# Substitutions in an antibody Fv against a heavy-metal-associated domain

The target was a heavy-metal-associated domain-containing protein from Bacillales, and the sequence used may represent a single domain of it. The site of interest lay mainly on its helices and the adjoining loops.

Target sequence: MHTERISVTGMKDENDAKKVSKTLHNVWGIQQAEVSLQKGEALVSYDEKAASLVDFQQAIRDLGYEVAFAHDPFHADMK

Starting Fv: VH: QVQLQQPGAELVKPGASVKLSCKASGYTFTSYDINWVKQRPGQGLEWIGNIYTSNGNTNYNERFKSKATLTVDTSSSTAYMQLSSLTSDDSAVYYCAREDFFSGPIDYWGQGTLVTVSA VL: EIVMTQAAPSVPVTPGESVSISCRSSKSLQKPYMIPNLYWFLQRPGQSPQLLIYRVSNRHSGVPDRFSGSGSGTAFTLRISRVEAEDVGVYYCLQDQEEPKTFGAGTKLELK

Computed backbone of the complex, before any changes:
């Protein structure tokens, strides 16, 4: 089981947050999703043998929202 | 236990309005949305719309947009549907059904209210 | 709007038999990496609908494992193995992939 945080831009109200939550629950391998309008983020728990984070990110993009790339401190791109 | 309590029947006159209630119990009302569904006698099911109980926002089937108005009263854990300008085509059973916020299944239905529009 | 078609208005059955009920959508419900948001409900005589299956194949809590769902794209099936007398009623599919949510017209399961 993996739990990942996804930053989501473009949710303006609870309708948007519920659309994002609903689509995340339709992704293969999902176990649980929590969407926070206030934080602009989604927390997904999923079976990493069945899905990857990219699948959840793409589901959110397909609704027309933007997602931020997860920052990895050990592999942070050169800045 | 989860319950959605609806009145059994309403008898109304053509041209009038009626406000149907759906009282929720056994769960946190604002954590689930309420869908409304019409079933004419001997016929199938039509989705009217839903209401997000946390903020009162609505989504309507275009066919019902001028007919139905959905509201909630969170203090009484009650959803309402007002039907306006009633005609005999509005005679039907009207169900409320809750929808899980996280998984999206429509999982529990009220018993339905039979609306009869008769002169 | 997506039209859901249940081609059989009724299916006669003898208790102990297995049956399949079909539902087809006018537009594919399939998206890459996603399970279609496709439901099955049972409405017993004089009762409100009750949830059987959601997201094609997930049984709702308390639904016996003799009910199973399958399908993809535009074609979906509810299978009932070892039909019991209490399984009689009307079975509806519902799509919630696109608004408005739309039901099939129903398939009545009747005892022979």
């Amino acid at each position: 089981m993996h739990t990942e945080r996804i930053s989501v831009t473009g949710m303006k109200d609870e309708n948007d947050a519920k659309k994002v939550s609903k689509t995340l629950h339709n992704v293969w391998g999902i176990q649980q999703a929590e969407v926070s309008l206030q934080k602009g983020e989604a927390l997904v728990s999923y079976d990493e043998k069945a899905a990857s984070l990219v699948d959840f990110q793409q589901a959110i993009r397909d609704l027309g929202y933007e997602v931020a790339f997860a920052h990895d401190p050990f592999h942070a791109d050169m800045k | 236990q989860v319950q959605l309590q609806q009145p059994g029947a309403e008898l109304v006159k053509p041209g009038a309005s009626v406000k149907l209630s759906c009282k929720a119990s056994g769960y946190t009302f604002t954590s689930y949305d309420i869908n409304w569904v019409k079933q004419r006698p001997g016929q199938g099911l039509e989705w009217i719309g839903n209401i997000y109980t946390s903020n009162g926002n609505t989504n309507y089937n275009e066919r019902f947009k001028s007919k139905a108005t959905l509201t909630v009263d969170t203090s009484s854990s009650t959803a309402y549907m007002q039907l306006s300008s009633l005609t005999s085509d509005d005679s039907a059973v009207y169900y409320c059904a809750r929808e899980d916020f996280f998984s999206g299944p429509i999982d529990y239905w009220g018993q339905g209210t039979l609306v009869t529009v008769s002169a | 709007e997506i039209v859901m078609t249940q081609a059989a208005p009724s299916v006669p059955v003898t208790p102990g038999e297995s049956v399949s009920i079909s539902c087809r959508s006018s537009k594919s419900l399939q998206k890459p990496y996603m399970i279609p948001n496709l439901y099955w409900f049972l409405q017993r005589p004089g009762q409100s609908p009750q949830l059987l299956i959601y997201r094609v194949s997930n049984r709702h809590s308390g639904v016996p494992d003799r009910f199973s769902g399958s399908g993809s794209g535009t074609a979906f099936t509810l299978r009932i193995s070892r039909v019991e007398a209490e399984d009689v009623g009307v079975y509806y599919c519902l799509q919630d992939q696109e608004e408005p949510k739309t039901f099939g017209a129903g398939t009545k399961l009747e005892l022979k």

All structures and binding effects reported here came from computation, and none was measured. The prefixes H: and L: mark the binder's heavy and light chains, each numbered sequentially, while target residues carry no prefix. Each variant was built on the current lead and compared with it. The first lead was the starting Fv, which could not be placed on the target with confidence.

## H:S54N and L:Y33D

Following H:S54N and L:Y33D, predicted binding to the target was reduced. The first lengthened a polar side chain in CDR-H2, and the second exchanged an aromatic ring in CDR-L1 for a short acid. Neither design had a dependable pose, so contacts could not explain the drop. The starting Fv remained the lead.

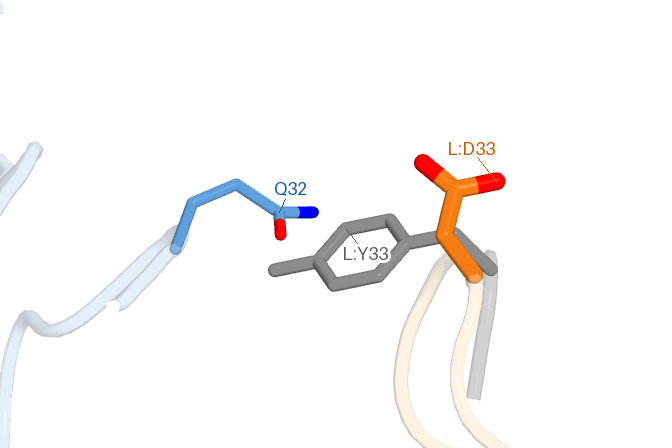
L:Y33D with the old binder laid onto the new pose, showing the old side chain in gray, the new one in orange and target Gln32 in blue. In every panel, a dashed line is a polar contact in that particular model; only those that persist from model to model count as bonds in the text.

## H:D33Y, H:Y52Q and L:N37E

The variant carrying H:D33Y, H:Y52Q and L:N37E had lower predicted target affinity than the current lead. It replaced an acid with a ring in CDR-H1, removed a ring from CDR-H2 and added a negative charge to CDR-L1. Its placement was still uncertain, and the loss could not be assigned to any one substitution. None was kept.

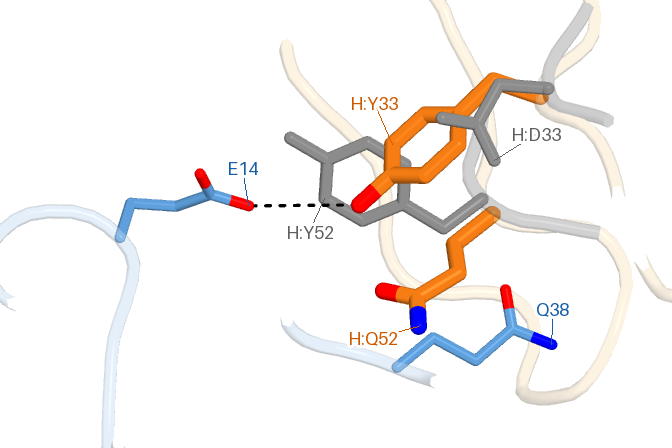
H:Y52Q and H:D33Y with target Glu14 and Gln38, the old binder laid onto the new pose.

## H:N55G

The predicted effect of H:N55G was that binding became neither stronger nor weaker. Glycine removed an amide side chain from CDR-H2 and allowed more backbone freedom, but the Fv still found no well-defined position on the target. H:Asn55 was retained.

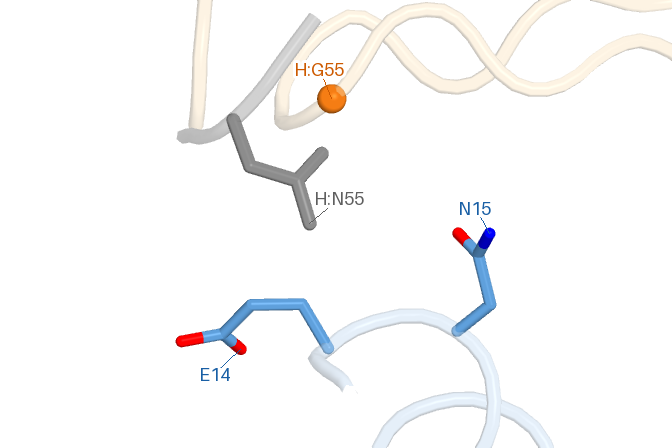
H:N55G with target Glu14 and Asn15.

## H:D33L and L:D96G

After H:D33L and L:D96G, modelled binding was weaker. Two acids were removed, one giving way to a hydrophobic side chain in CDR-H1 and the other to glycine in CDR-L3. There were no reliable contacts to compare, and the lead was unchanged.

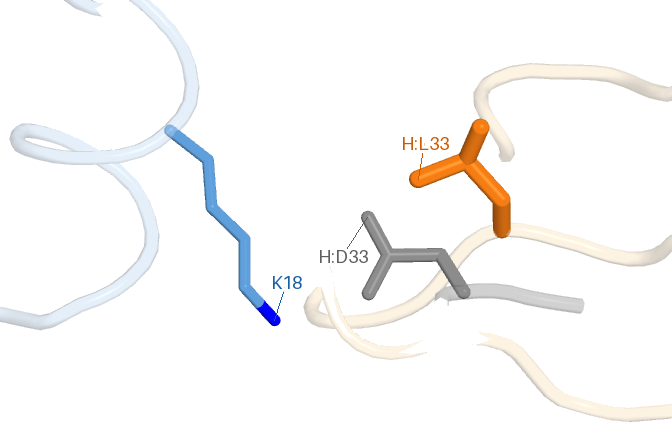
H:D33L with target Lys18.

## H:D33N, H:N55S and L:Y33E

The combination of H:D33N, H:N55S and L:Y33E came out below the current lead in predicted affinity. It neutralized the CDR-H1 acid with little change of shape, shortened a CDR-H2 side chain and put a carboxylate in place of the CDR-L1 tyrosine. The binding mode stayed unresolved, leaving the cause open, and the variant was dropped.

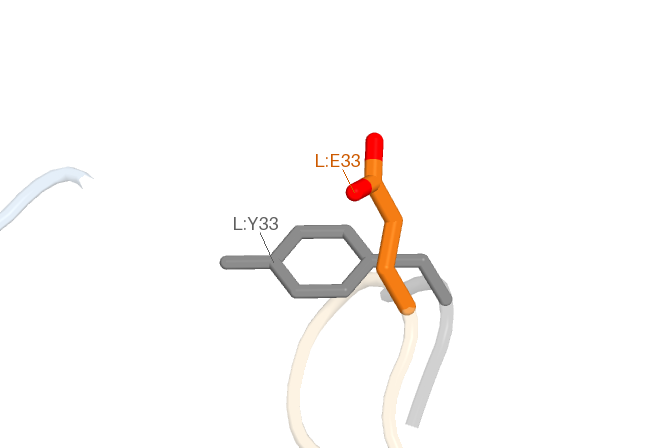
L:Y33E with the old binder laid onto the new pose and no target residue close enough to draw.

## L:I35L

The predicted effect of L:I35L was that binding became stronger. A credible pose emerged, in which L:Leu35 of CDR-L1 rested against Trp28 in a target loop. Leucine has the same size and much the same hydrophobicity as isoleucine, but branches one carbon farther from the backbone. That shape may have let CDR-L1 settle more easily against this part of the target. Because the substitution was made alone, the gain could be credited to it, and the variant became the current lead.

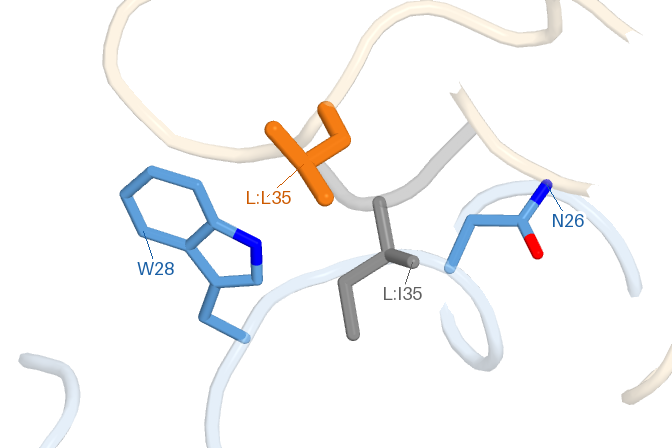
L:I35L with target Asn26 and Trp28.

## H:N59H and L:M34L

Following H:N59H and L:M34L, predicted binding was sharply reduced. In the lead, H:Asn59 of CDR-H2 only grazed Asn15 and Lys19, while L:Met34 of CDR-L1 lay against Asn26 and Val27. The variant lost its defined pose. Branched leucine may have fitted less well than flexible methionine, although the bulkier histidine could also have been responsible. Both were discarded.

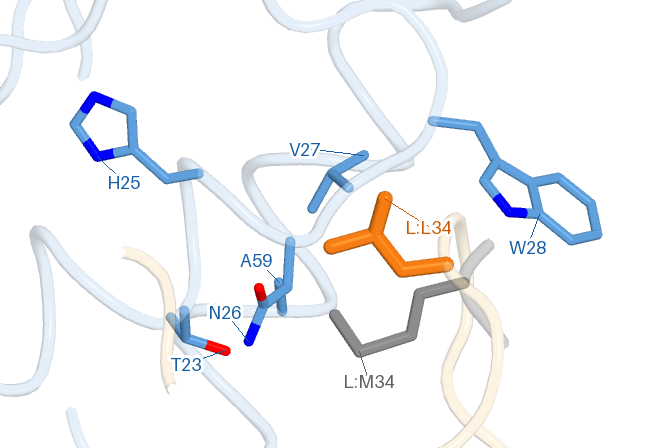
L:M34L laid onto the earlier design's pose, with target Thr23, His25, Asn26, Val27, Trp28 and Ala59.

## H:Y52H, H:F101L and L:Y33P

The variant with H:Y52H, H:F101L and L:Y33P had far lower predicted affinity than the current lead. H:Tyr52 had packed against Asn15 and Lys18, and H:Phe101 of CDR-H3 against Lys18. L:Tyr33 had covered Val27, Asp55, Gln58 and Ala59, with a hydrogen bond to Asp62 and a main-chain hydrogen bond to the backbone of Trp28.

No trustworthy pose remained. Proline lacks the aromatic ring, the hydroxyl and the backbone NH, making L:Y33P a plausible cause, though the heavy-chain changes were not separated from it. The lead stood.

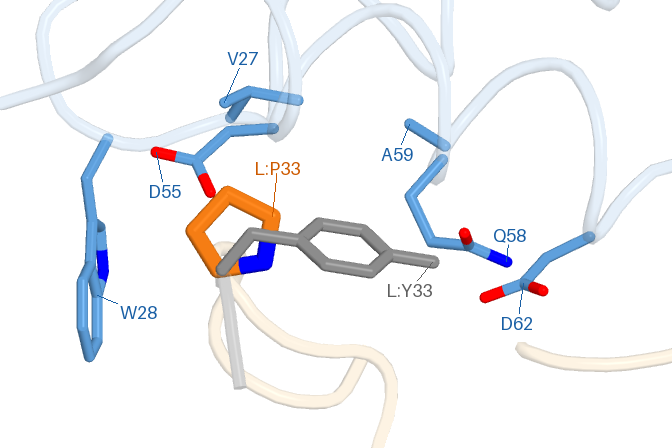
L:Y33P laid onto the earlier design's pose, with target Val27, Trp28, Asp55, Gln58, Ala59 and Asp62.

## H:D33E and L:R55H

H:D33E together with L:R55H was predicted to make binding much weaker. H:Asp33 had formed a salt bridge with Lys18, and L:Arg55 of CDR-L2 a hydrogen bond to Asn26. The variant could no longer be placed reliably. Glutamate kept the charge but moved it outward, while histidine was shorter than arginine and mostly neutral, so either change may have spoiled the spacing of a polar contact. Neither was carried forward.

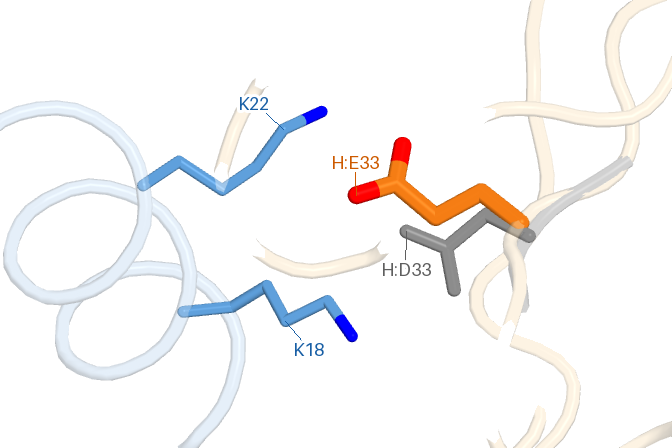
H:D33E laid onto the earlier design's pose, with target Lys18 and Lys22.

## H:F101Y and H:F102S

With H:F101Y and H:F102S, computed binding was reduced. The two CDR-H3 phenylalanines had leaned on a target helix, H:Phe101 at Lys18 and H:Phe102 at His25, and the pose became uncertain once they were replaced. Tyrosine only added a hydroxyl, whereas serine removed a whole ring. Lost packing at H:102 was therefore a reasonable but unproven explanation. The pair was rejected.

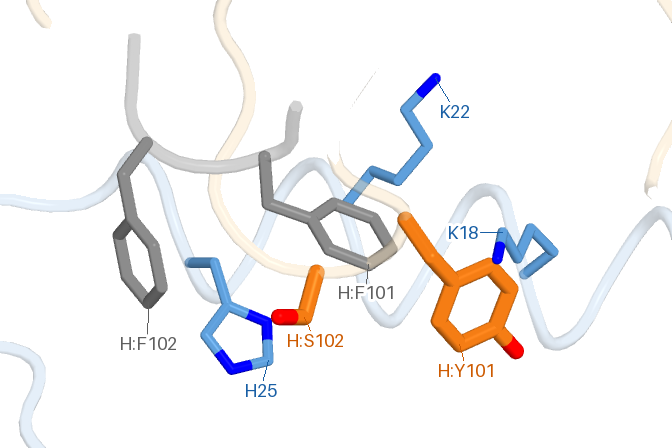
H:F101Y and H:F102S laid onto the earlier design's pose, with target Lys18, Lys22 and His25.

## H:F101Y, L:Y33L and L:N37T

The variant combining H:F101Y, L:Y33L and L:N37T fell far below the current lead in predicted affinity. H:Phe101 had contacted Lys18, L:Asn37 had just brushed Asn26, and L:Tyr33 had spanned the patch formed by Val27 and the helix bearing Asp62. The model gave no firm arrangement for the variant. Leucine preserved hydrophobicity but offered neither a flat ring nor a donor for Asp62, which may have mattered alongside the other changes. The lead was retained.

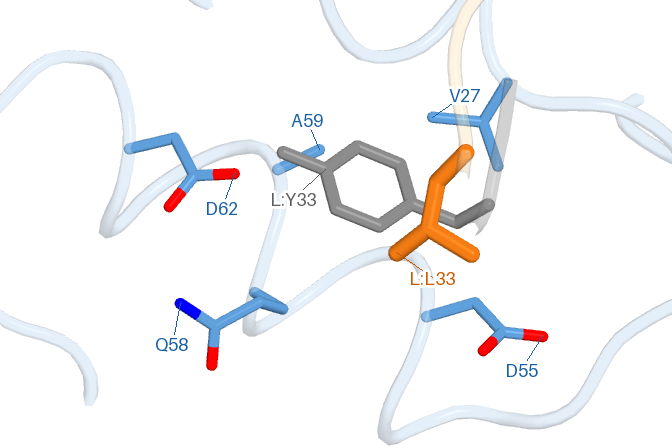
L:Y33L with target Val27, Asp55, Gln58, Ala59 and Asp62.

## L:P32N, L:Y33N and L:L35I

The expected effect of L:P32N, L:Y33N and L:L35I was a large weakening of binding. L:Pro32 had made only slight contact with Trp28, L:Leu35 had packed against it, and L:Tyr33 had supplied both broad packing and hydrogen bonds. The pose did not survive. Removing a rigid proline, shrinking the tyrosine and undoing the earlier leucine gain probably disrupted the fit of CDR-L1 as a whole. The variant was set aside.

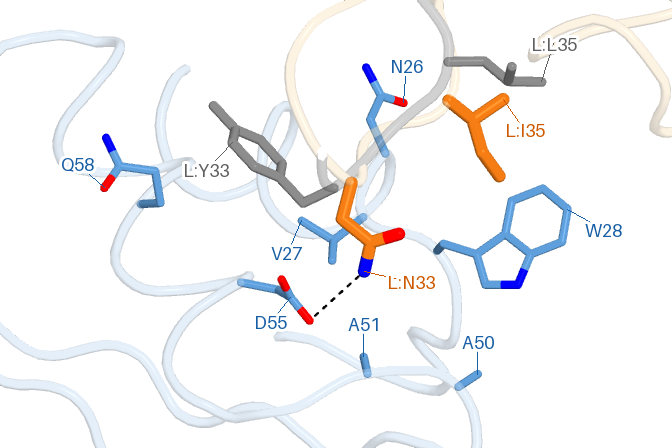
L:Y33N and L:L35I with target Asn26, Val27, Trp28, Ala50, Ala51, Asp55 and Gln58.

## L:P36R

Following L:P36R, predicted binding was reduced. L:Pro36 of CDR-L1 had made no consistent contact with the target, yet the arginine variant lacked a settled pose. Lost contacts at this position could not account for that, although proline may have helped hold the loop in the shape this lead required. The substitution was not adopted.

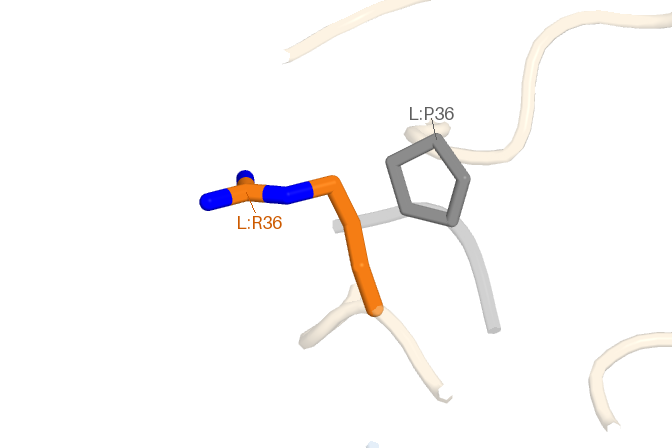
L:P36R, with no target residue near enough to be drawn.

## H:F101S, H:F102W and L:P36R

The variant with H:F101S, H:F102W and L:P36R had higher predicted affinity than the current lead, and replaced it. The pose shifted. H:Ser101 still touched Lys18, as phenylalanine had. Where H:Phe102 had rested on His25, H:Trp102 lay along the helix against Glu14, Ala17, Lys18 and Ser21. Its backbone hydrogen-bonded to Ser21, His25 and the backbone of Lys22.

L:Arg36, unlike the proline before it, engaged the target. It hydrogen-bonded to the backbone of His25, made a main-chain bond with the Asn26 backbone and packed against Trp28. Elsewhere, H:Ser54 gained a hydrogen bond to Lys18 and L:Tyr33 gained packing on Asp62. The backbone bond to Trp28 passed from L:Tyr33 to L:Met34, which left Asn26 and Val27.

Since L:P36R alone had been unfavorable, its effect appeared to depend on the CDR-H3 changes. A small residue beside a large indole may have allowed a seating in which arginine could reach the target, but the separate contributions were not resolved.

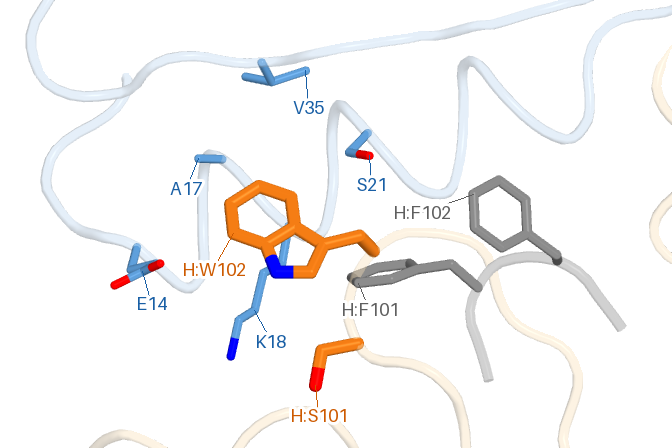
H:F102W and H:F101S with target Glu14, Ala17, Lys18, Ser21 and Val35, the old binder laid onto the new pose.

## L:L29H and L:P100V

L:L29H and L:P100V were predicted to make binding stronger. Neither position, in CDR-L1 and CDR-L3 respectively, touched the target steadily before or after. New packing appeared elsewhere: H:Asn55 on Asn15, L:Lys31 on Asp62 and L:Arg36 on Val27. L:Arg55 lost its hydrogen bond to Asn26. The benefit was presumably indirect, perhaps through small adjustments of loop shape. Both substitutions entered the lead.

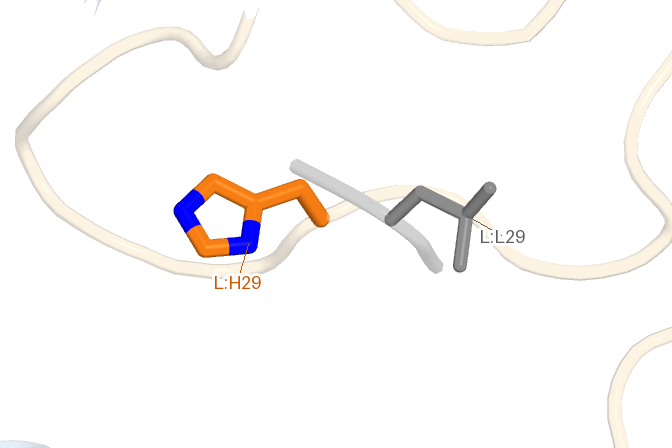
L:L29H, with no target residue within drawing range.

## H:S54D, H:S101T and L:L35I

After H:S54D, H:S101T and L:L35I, modelled binding was reduced. H:Asp54 formed a salt bridge with Lys18 in place of the serine's hydrogen bonds to Asn15 and Lys18, and H:Thr101 kept the contact with Lys18. L:Ile35 touched Asn26 but not Val27, whereas leucine had reached both.

H:Tyr52 gained packing on Lys18, H:Asn57 on Asn15 and L:Glu98 on Leu63, while H:Asn55 lost its packing on Asn15 and L:Lys31 on Asp62. The new contacts evidently did not offset the losses. The result agreed with the earlier preference for leucine at L:35, without isolating it, and the lead was kept.

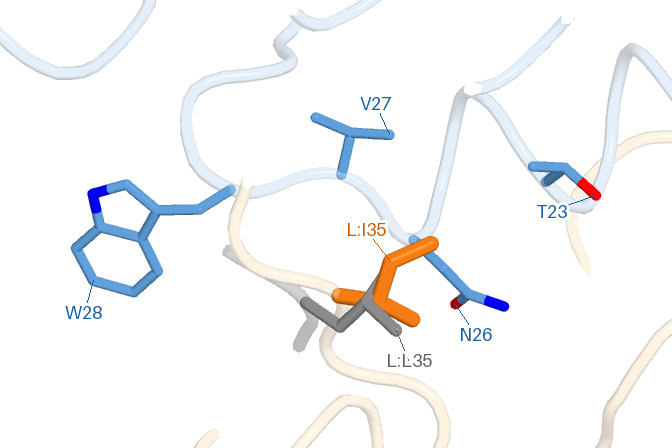
L:L35I with target Thr23, Asn26, Val27 and Trp28.

## The final design

The best design carried H:F101S, H:F102W, L:L29H, L:I35L, L:P36R and L:P100V. It had a confidently modelled interface and was predicted to bind far better than the starting Fv.

Final Fv: VH: QVQLQQPGAELVKPGASVKLSCKASGYTFTSYDINWVKQRPGQGLEWIGNIYTSNGNTNYNERFKSKATLTVDTSSSTAYMQLSSLTSDDSAVYYCAREDSWSGPIDYWGQGTLVTVSA VL: EIVMTQAAPSVPVTPGESVSISCRSSKSHQKPYMLRNLYWFLQRPGQSPQLLIYRVSNRHSGVPDRFSGSGSGTAFTLRISRVEAEDVGVYYCLQDQEEVKTFGAGTKLELK

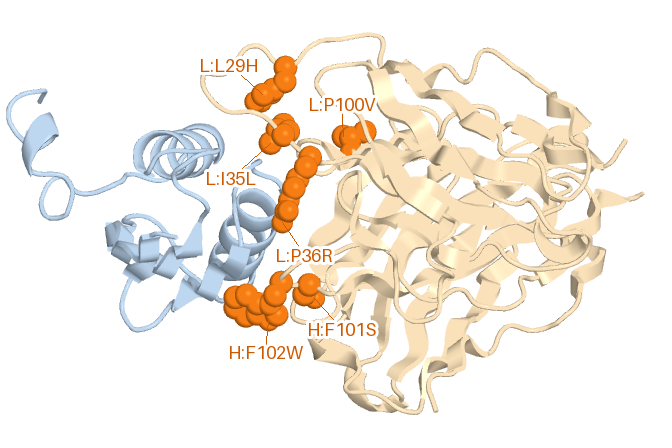
The whole final complex, with the target in pale blue, the binder in pale orange and side chains that differ from the start as orange spheres.

## What the target wants from a binder

The predictions favored a CDR-L1 fitted closely to the target from His25 to Trp28. Leucine was preferred to isoleucine at L:35, the only gain traced to a single substitution. L:Met34 and L:Arg36 added packing and backbone hydrogen bonds. At L:33, an aromatic ring with a hydroxyl suited the patch of Val27, Asp55, Gln58, Ala59 and Asp62, with L:Lys31 forming a salt bridge to Asp62.

Along the helix from Glu14 to His25, the models favored a large aromatic at H:102 beside a small residue at H:101, a pairing tested only with L:Arg36. Neutral polar side chains at H:54 and H:55 served Asn15, with H:Ser54 also bonding to Lys18 and H:Tyr52 packing alongside. The target's lysines were met by acids, H:Glu99 pairing with Lys22 and L:Glu99 with Lys19. L:Lys101 remained close to Lys22, a possible repulsion that was never tested.

The predictions argued against restoring L:Ile35 or introducing L:Arg36 without the accompanying CDR-H3 changes. Every variant that replaced L:Tyr33 or H:Asp33 also fared worse, though always with other substitutions present, and H:Asp33 was not among the final contacts. Conservative swaps at contact positions were not reliably safe, and an added salt bridge did not guarantee better predicted binding.